Antibody Fv variants against the UPF0125 protein Q7A_2179

The target is Q7A_2179, a bacterial protein of the UPF0125 family. The site of interest spans strands, helices and the loops beside them, and mixes hydrophobic side chains with charged ones.

Target sequence: MEHVNSELITVEVAYALPDEQVILSLEVPDKTSVEQAIKRSGILERYPQINLETDKVGIFGKICKLNATLSPKDRIEIYRPLIADPKESRRQKAEMEKKNKTAEAASD

Starting Fv: VH: QVQLVQSGAEVKKPGASVKVSCKAFGYISTDDAIHWVRQAPGQGLEWVGWINPNSGYTNYAQKFQGRVTMTRDTSISTAYMELSRLRSDDTAVYYCARFNNARGALDIWGQGTMVTVSS VL: DIQMTQSPSSVSASVGDRVTIACRASESIGYFLNWYQQRPGKAPQLLIYAASHLESGVPSRFSGSGSGTDFTLTINSLQPEDFATYYCQQALSLPFTFGGGTKLEIK

Folding the sequences together gives this model.
């Protein structure tokens, strides 16, 4: 066999909430991408508000791409959007309230 | 050594419900989930859903949404799967299995519970 | 949902033979593929996880390989206890899905 199977590495996936930080630990092959580790961790099912198309991710405070590969003991951090602009903050709040209203009406 | 022991075989009529139990013996990490997988006679494996026995969080395959309920009783280390409005094509062996979250696999399986749905 | 396609559906082989079983995912699952062995009348048992890592107690004649969408289980020098049905399973995302199985029969 020409290729070598990847060793398992331990990594973490973290998500900060207003009152707590959630950290999930998992073993993945050493060629696993950031996106694959996030999906495998189960965090997207636990927090459906996470949208990897728009939310930033990083490793040890440094923003990275979803296709970045992982090193042993890496901590992947999923950031909530920082809302510092009052005008943009009001627009995002209005959009979220509209989506929540629509979602509640659609759910049975 | 971890072991999952399931309740005994059931025979049900169409339209009834069945509740299968899965009791854990030995150590199970609070981060591990209990998954339910079924196998119709002579057929392959079909994922039904899972429950985190600590939090009670559940996720069900769309095919079973609205008919399956997974619960647990942490005081006796037991998970349950209840399937309602039974049909003849629900006849299968139902397995519970521990998903080892650190390794990403179903590493401990119960012995299976045969559920037969017939008139 | 990620569909898993397994081939062949059955294979006849003799003790001592080498057998390969293929598993294909409908989209990339990286290395997040497990293999299970099911002997007749028994529950499935974990054989290989993370594409290539043998579960404790699994003989070294079993090996797994592949990544992305294409995976292989290889059994070198078949033994009588290896005649069973083998299932692959993707473990990247819910719902977890299984291949259709490969029944390995004695010739």
């Amino acid at each position: 066999m020409e290729h070598v199977n990847s060793e398992l590495i331990t990594v973490e996936v973290a998500y900060a909430l207003p009152d707590e930080q959630v950290i999930l630990s998992l073993e993945v092959p050493d060629k696993t991408s950031v996106e694959q580790a996030i999906k495998r961790s189960g965090i997207l099912e636990r927090y459906p508000q996470i949208n990897l198309e728009t939310d930033k991710v990083g490793i040890f405070g440094k923003i990275c791409k979803l296709n970045a590969t992982l090193s042993p003991k890496d901590r992947i951090e999923i950031y909530r959007p920082l809302i510092a602009d009052p005008k943009e903050s009001r627009r995002q709040k209005a959009e979220m309230e509209k989506k929540n209203k629509t979602a509640e009406a659609a759910s049975d | 050594q971890v072991q999952l022991v399931q309740s005994g075989a059931e025979v049900k009529k169409p339209g009834a419900s069945v509740k299968v139990s899965c009791k854990a013996f030995g150590y199970i990490s609070t981060d591990d989930a209990i998954h339910w997988v079924r196998q119709a006679p002579g057929q392959g494996l079909e994922w039904v859903g899972w429950i985190n026995p600590n939090s009670g969080y559940t996720n069900y395959a769309q095919k079973f949404q609205g008919r399956v309920t997974m619960t647990r009783d942490t005081s006796i280390s037991t998970a349950y799967m209840e399937l309602s409005r039974l049909r003849s094509d629900d006849t299968a062996v139902y397995y519970c299995a521990r998903f080892n979250n650190a390794r990403g696999a179903l590493d401990i399986w119960g012995q299976g519970t045969m559920v037969t749905v017939s008139s | 949902d990620i569909q898993m396609t397994q081939s062949p559906s059955s294979v006849s082989a003799s003790v001592g033979d080498r057998v390969t079983i293929a598993c294909r995912a409908s989209e990339s699952i990286g290395y997040f593929l497990n293999w299970y062995q099911q002997r007749p009348g028994k529950a499935p048992q974990l054989l290989i996880y993370a594409a290539s890592h043998l579960e404790s107690g699994v003989p070294s004649r079993f090996s797994g390989s592949g990544s992305g969408t294409d995976f292989t289980l290889t059994i070198n020098s078949l033994q009588p206890e290896d005649f069973a049905t083998y299932y692959c399973q993707q473990a990247l995302s819910l719902p977890f899905t299984f291949g259709g199985g490969t029944k390995l029969e004695i010739k």

All structures and outcomes here are predicted by computer, and none has been measured. Binder residues carry a VH or VL prefix and are numbered sequentially along each chain; unprefixed residues belong to the target. Each design is made from, and compared with, the incumbent, meaning the best design so far.

1. VL H53N underperforms the starting Fv in silico. In CDR-L2, VL His53 hydrogen bonds to the backbone of Ser6 and rests against Leu8, while the asparagine variant cannot be placed reliably on the target. Asparagine can also hydrogen bond, but may lack the reach and ring surface to serve both partners.

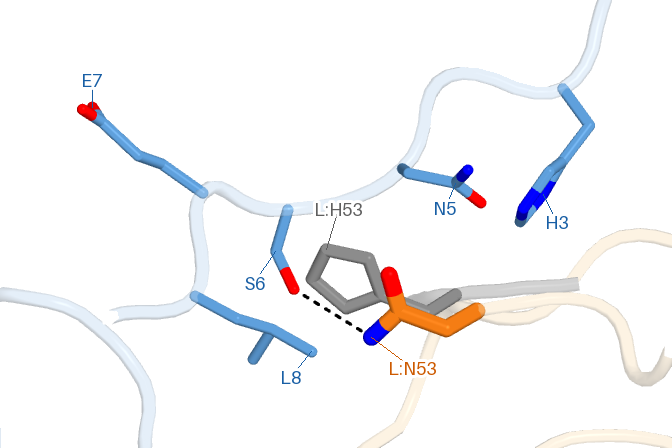
VL H53N, with the old side chain in gray, the new one in orange and target residues, including Ser6 and Leu8, in blue. Each close-up shows one of several predicted models, with close polar atoms joined by dashes; the text counts only contacts that most of the models share.

2. VH N101E is expected to be a weaker binder than the incumbent. VH Asn101, in CDR-H3, hydrogen bonds to Arg40 through its backbone, and with glutamate the binding geometry becomes uncertain. An acid near arginine looks attractive, but a main-chain bond does not mean the side chain is positioned for a salt bridge.

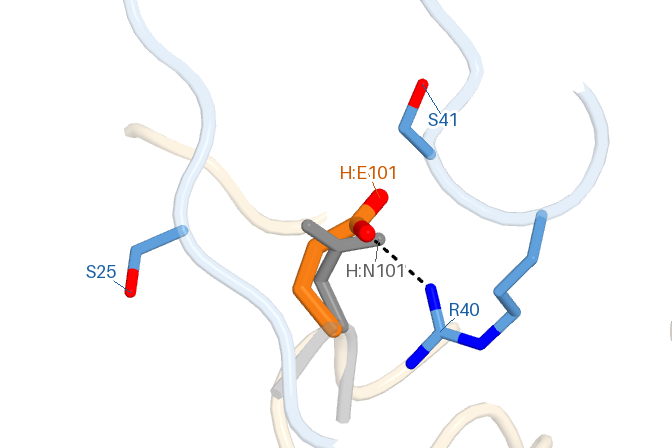
VH N101E beside target Ser25, Arg40 and Ser41.

3. With VL F32L, predicted affinity decreases. VL Phe32 of CDR-L1 lies against Val28, Pro29, Thr32 and Arg40, whereas leucine yields no trustworthy complex. Leucine remains hydrophobic, so the broad, flat ring is probably what this patch favors.

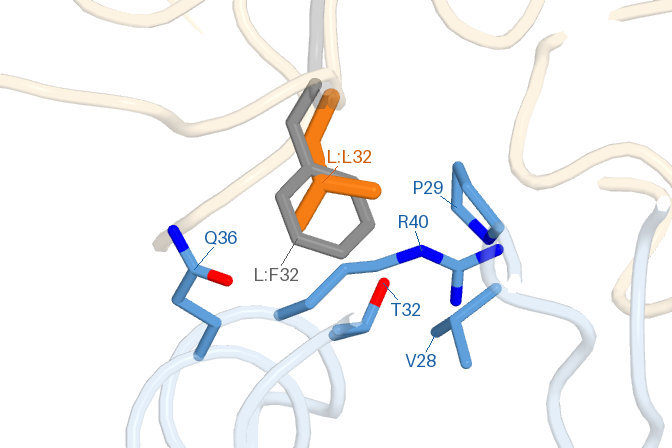
VL F32L among target Val28, Pro29, Thr32 and Arg40.

4. VL L94D scores below the incumbent. VL Leu94, in CDR-L3, leans on Glu45, and the aspartate version has no dependable docking arrangement. Repulsion between neighboring carboxylates is a plausible cause.

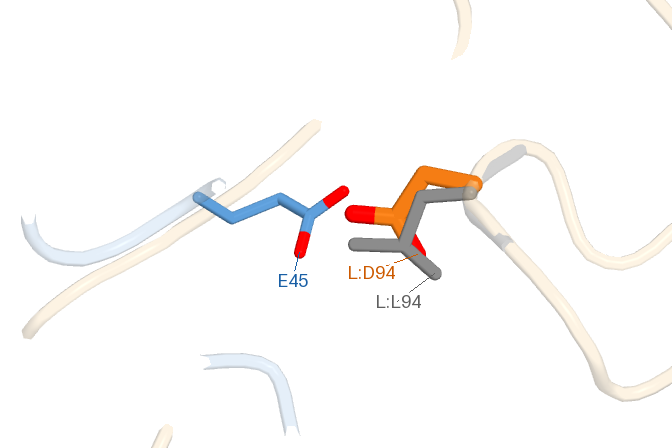
VL L94D overlaid on the earlier design's pose, next to target Glu45.

5. The modelled interface deteriorates with VL H53L. Leucine could in principle keep the histidine's contact with Leu8, but its side chain cannot hydrogen bond to Ser6, and the prediction settles on no clear complex. Together with design 1, this suggests that the position needs both the shape and the polarity of histidine.

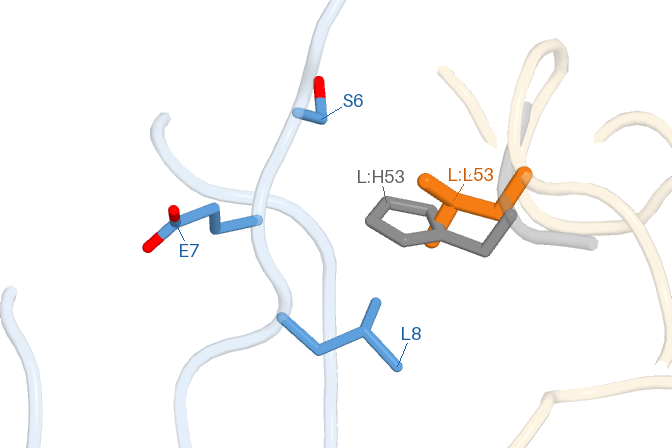
VL H53L near target Ser6, Glu7 and Leu8.

6. VH R103K underperforms in silico. VH Arg103 of CDR-H3 only grazes Glu27 and Arg40, yet with lysine the Fv's placement becomes doubtful. The charge is conserved, and such light contacts do not explain the loss.

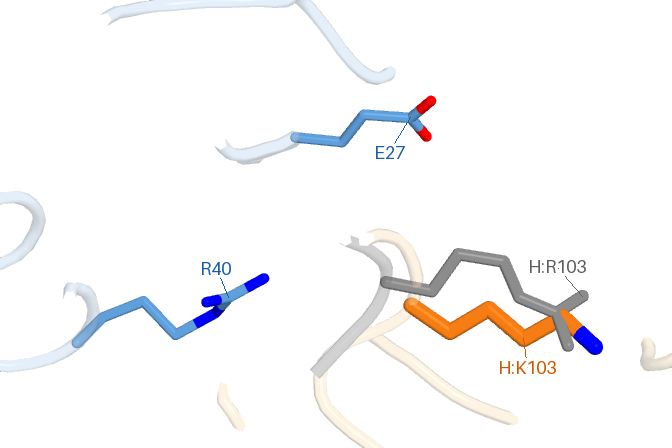
VH R103K superimposed on the earlier design's pose, with target Glu27 and Arg40.

7. Predicted affinity decreases with VL L92Y. VL Leu92, in CDR-L3, sits against the helical residues Gln36 and Lys39, and no reliable binding mode emerges for tyrosine. The larger, rigid ring may be hard to fit against the helix.

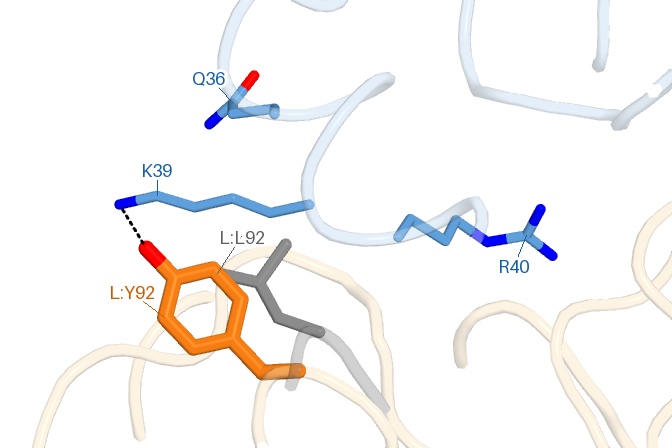
VL L92Y facing target Gln36, Lys39 and Arg40.

8. VL G30H scores below the incumbent. VL Gly30 of CDR-L1 makes only marginal contact with Gln36, and the histidine variant's orientation is unresolved. The contacts say little here, though the loop may need glycine's small size or backbone freedom.

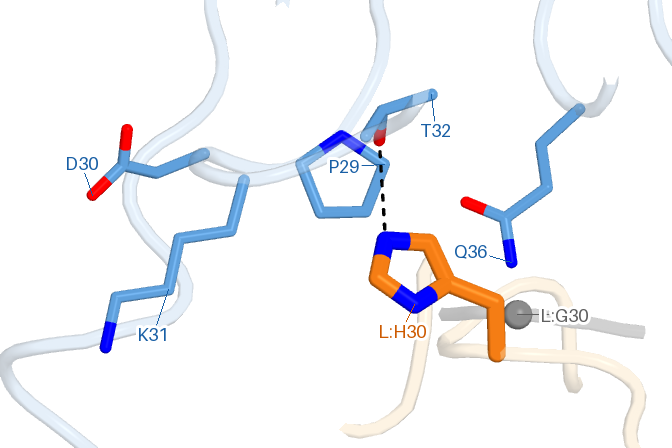
VL G30H near target Pro29, Asp30, Lys31, Thr32 and Gln36.

9. VH A102D is expected to be a weaker binder, so the starting Fv remains the incumbent. In CDR-H3, the backbone of VH Ala102 hydrogen bonds to the backbone of Glu27 and to Arg40; aspartate gives no convincing complex. So close an approach probably leaves little room for a larger, acidic group beside Glu27.

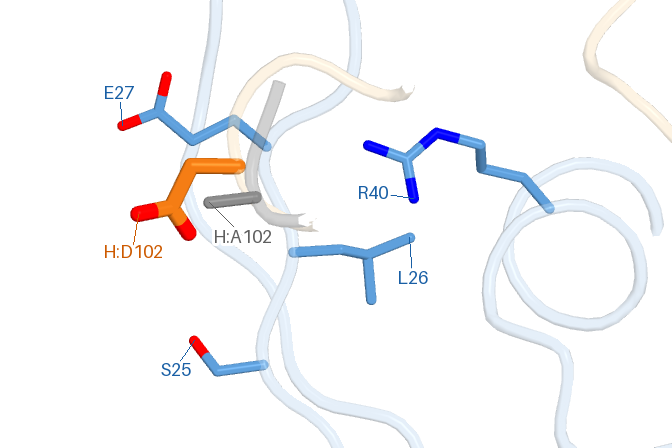
VH A102D alongside target Ser25, Leu26, Glu27 and Arg40.

10. VL A50I outperforms the incumbent in silico by a wide margin and takes its place. VL Ala50 of CDR-L2 hardly reaches Leu8 and Pro29, whereas isoleucine nestles against both and against Glu27. Filling this largely hydrophobic gap apparently outweighs the loss of contact between VL Leu92 and Gln36.

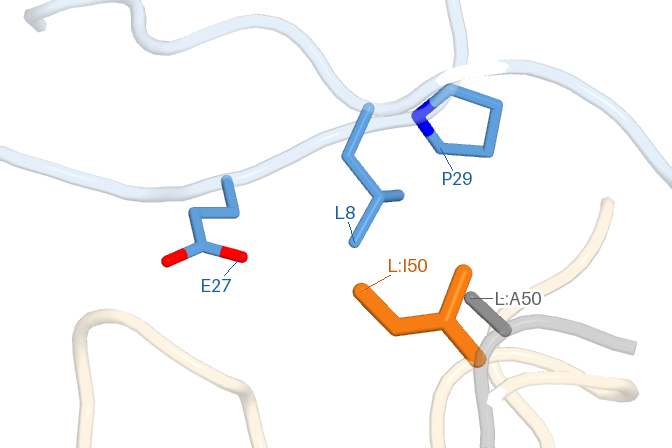
VL A50I with target Leu8, Glu27 and Pro29.

11. With VL L92W, the modelled interface deteriorates sharply. In the incumbent, VL Leu92 lies along Lys39 and Arg40, and tryptophan leaves the Fv without a credible position. As with tyrosine, aromatic bulk seems to be more than this spot accommodates.

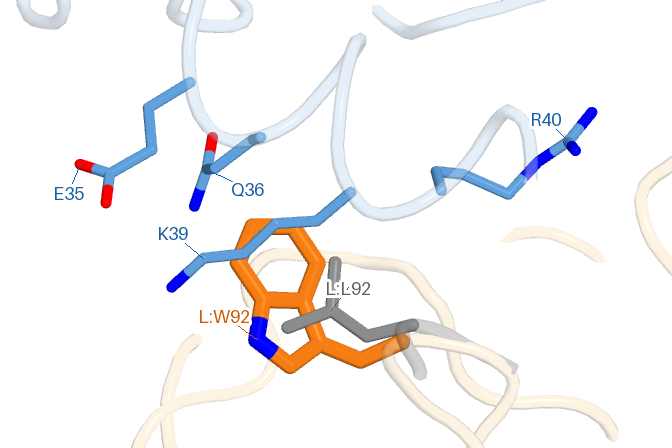
VL L92W overlaid on the earlier design's pose, near target Gln36, Lys39 and Arg40.

12. Predicted affinity increases with VH Y57L, which is carried forward. VH Tyr57 of CDR-H2 hydrogen bonds to the backbone of Glu45 and presses against Glu45 and Arg46, while leucine only brushes them. The backbone bond from VH Ala102 to Arg40 also disappears. These changes are all losses, so the contacts do not account for the gain.

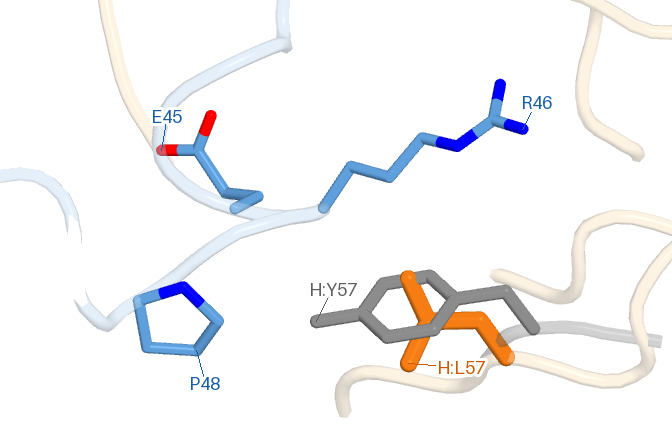
VH Y57L beside target Glu45, Arg46 and Pro48.

13. VL F32D scores far below the incumbent. The phenylalanine covers Val28, Pro29, Thr32 and Arg40, and with aspartate no binding mode can be trusted. A small carboxylate is costly to strip of water and presumably cannot replace that surface, even with Arg40 nearby.

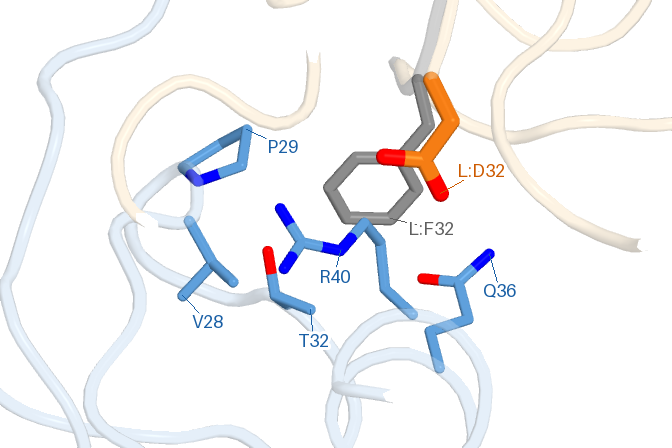
VL F32D superimposed on the earlier design's pose, with target Val28, Pro29, Thr32 and Arg40.

14. VL F32L, now made alongside VL Ile50 and VH Leu57, is expected to be a much weaker binder than the incumbent. The ring has the same partners as in design 3, and leucine again leaves the complex ill defined. Gains elsewhere do not appear to make the phenylalanine dispensable.

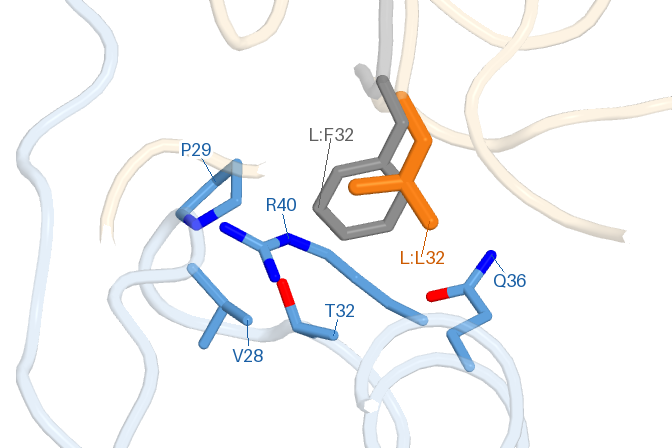
VL F32L against target Val28, Pro29, Thr32, Gln36 and Arg40.

15. VL I50W underperforms heavily in silico. Isoleucine fits against Leu8, Glu27 and Pro29, but the tryptophan variant cannot be docked with any certainty. The series suggests a space of limited size, which alanine underfills and tryptophan overfills.

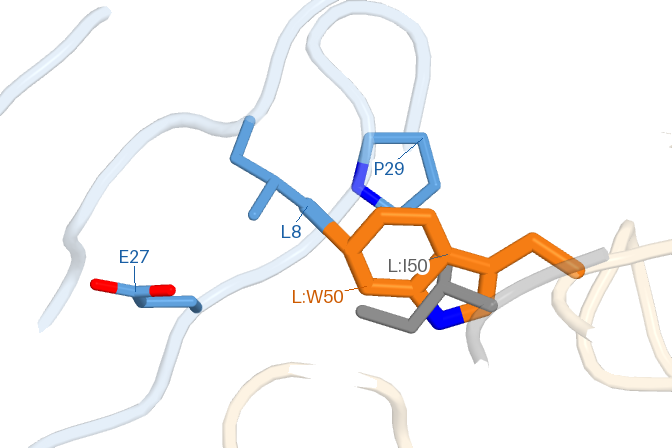
VL I50W next to target Leu8, Glu27 and Pro29.

16. VL Y49Q scores about level with the incumbent and is not kept. The framework residue VL Tyr49 rests on Leu8, while glutamine only skims Leu8 and Glu27. Elsewhere, VH Ala102 regains its backbone bond to Arg40 and VL Ile50 loses its contact with Glu27, so the changes may roughly cancel.

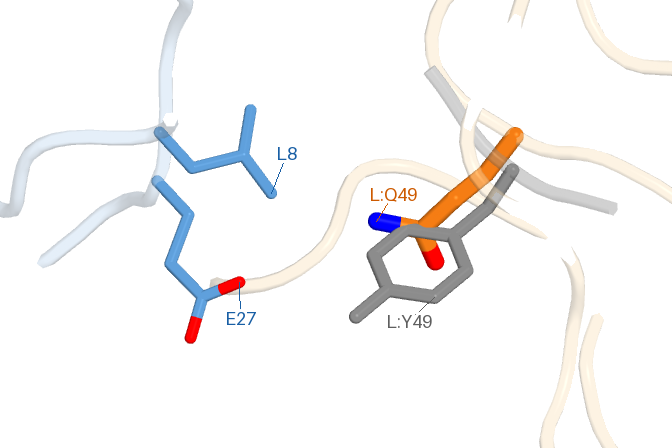
VL Y49Q near target Leu8 and Glu27.

17. Predicted affinity is essentially unchanged by VL A91S, and the incumbent stays. At this CDR-L3 position, alanine and serine alike make only glancing contact with Arg40. The added hydroxyl seems to be tolerated without finding a partner on the target.

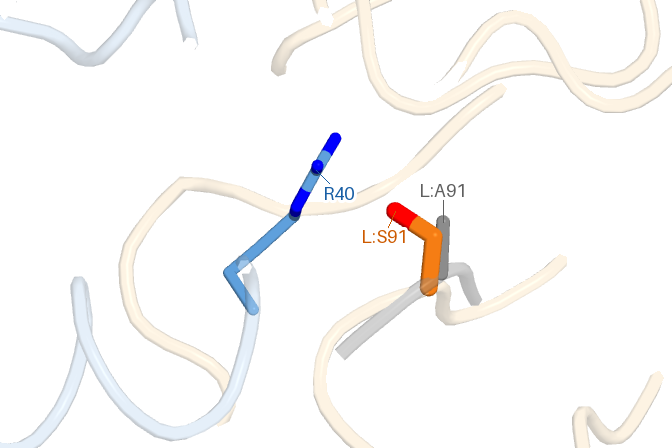
VL A91S beside target Arg40.

18. The modelled interface improves with VL L94R, and this design becomes the incumbent. Leucine simply lies against Glu45; arginine keeps that contact, adds a salt bridge to it and hydrogen bonds to the backbones of Lys39 and Arg40. Elsewhere, VH Trp50 now meets Glu45, VL Leu92 returns to Gln36 and VH Ala102 recovers its bond to Arg40, although VL Ile50 parts from Glu27. Charge complementarity would explain both this result and the opposite one for aspartate.

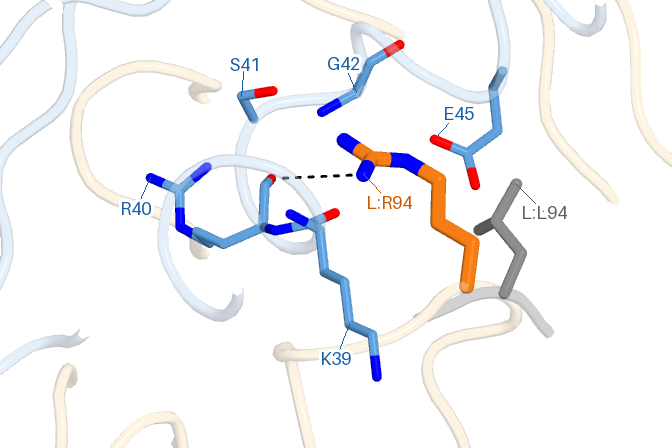
VL L94R with target Lys39, Arg40, Ser41, Gly42 and Glu45.

The best design overall is design 18, which combines VL A50I, VH Y57L and VL L94R. It scores far above the starting Fv, and its interface is predicted with confidence.

Final Fv: VH: QVQLVQSGAEVKKPGASVKVSCKAFGYISTDDAIHWVRQAPGQGLEWVGWINPNSGLTNYAQKFQGRVTMTRDTSISTAYMELSRLRSDDTAVYYCARFNNARGALDIWGQGTMVTVSS VL: DIQMTQSPSSVSASVGDRVTIACRASESIGYFLNWYQQRPGKAPQLLIYIASHLESGVPSRFSGSGSGTDFTLTINSLQPEDFATYYCQQALSRPFTFGGGTKLEIK

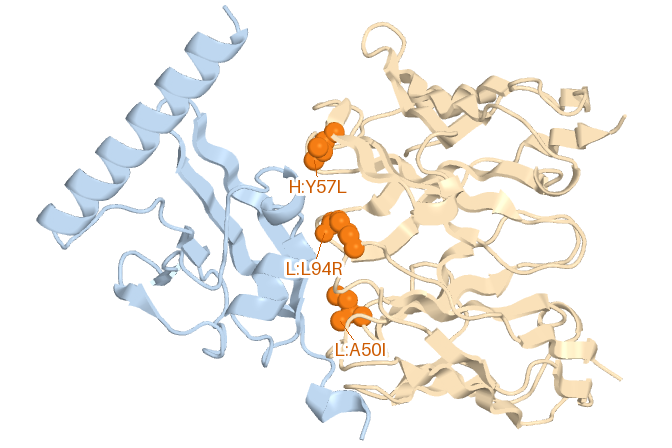
The whole final complex, with the target in pale blue, the binder in pale orange and the side chains that differ from the start as orange spheres.

So what does this target want from a binder? Around Leu8 and Pro29, the predictions favor closely fitted side chains: a mid-sized hydrophobe at VL Ile50, the source of the largest gain, an aromatic ring at VL Phe32, and VL His53 to combine contact with Leu8 and a hydrogen bond to Ser6. On the helical side, they favor a long, positive side chain at VL Arg94 to pair with Glu45, a moderate aliphatic one at VL Leu92, and leucine over tyrosine at VH position 57. In CDR-H3, the compact, neutral VH Asn101 and VH Ala102 hold Arg40 through their backbones and also bond to the backbones of Ser41 and Glu27, respectively.

The predictions disfavor acids at VH positions 101 and 102 and VL positions 32 and 94, large aromatics at VL position 92, tryptophan at VL position 50, and leucine in place of VL Phe32 or VL His53. VL Gly30 and VH Arg103 are best retained despite their slight contacts, while VL positions 49 and 91 accept glutamine and serine, respectively, with little predicted effect.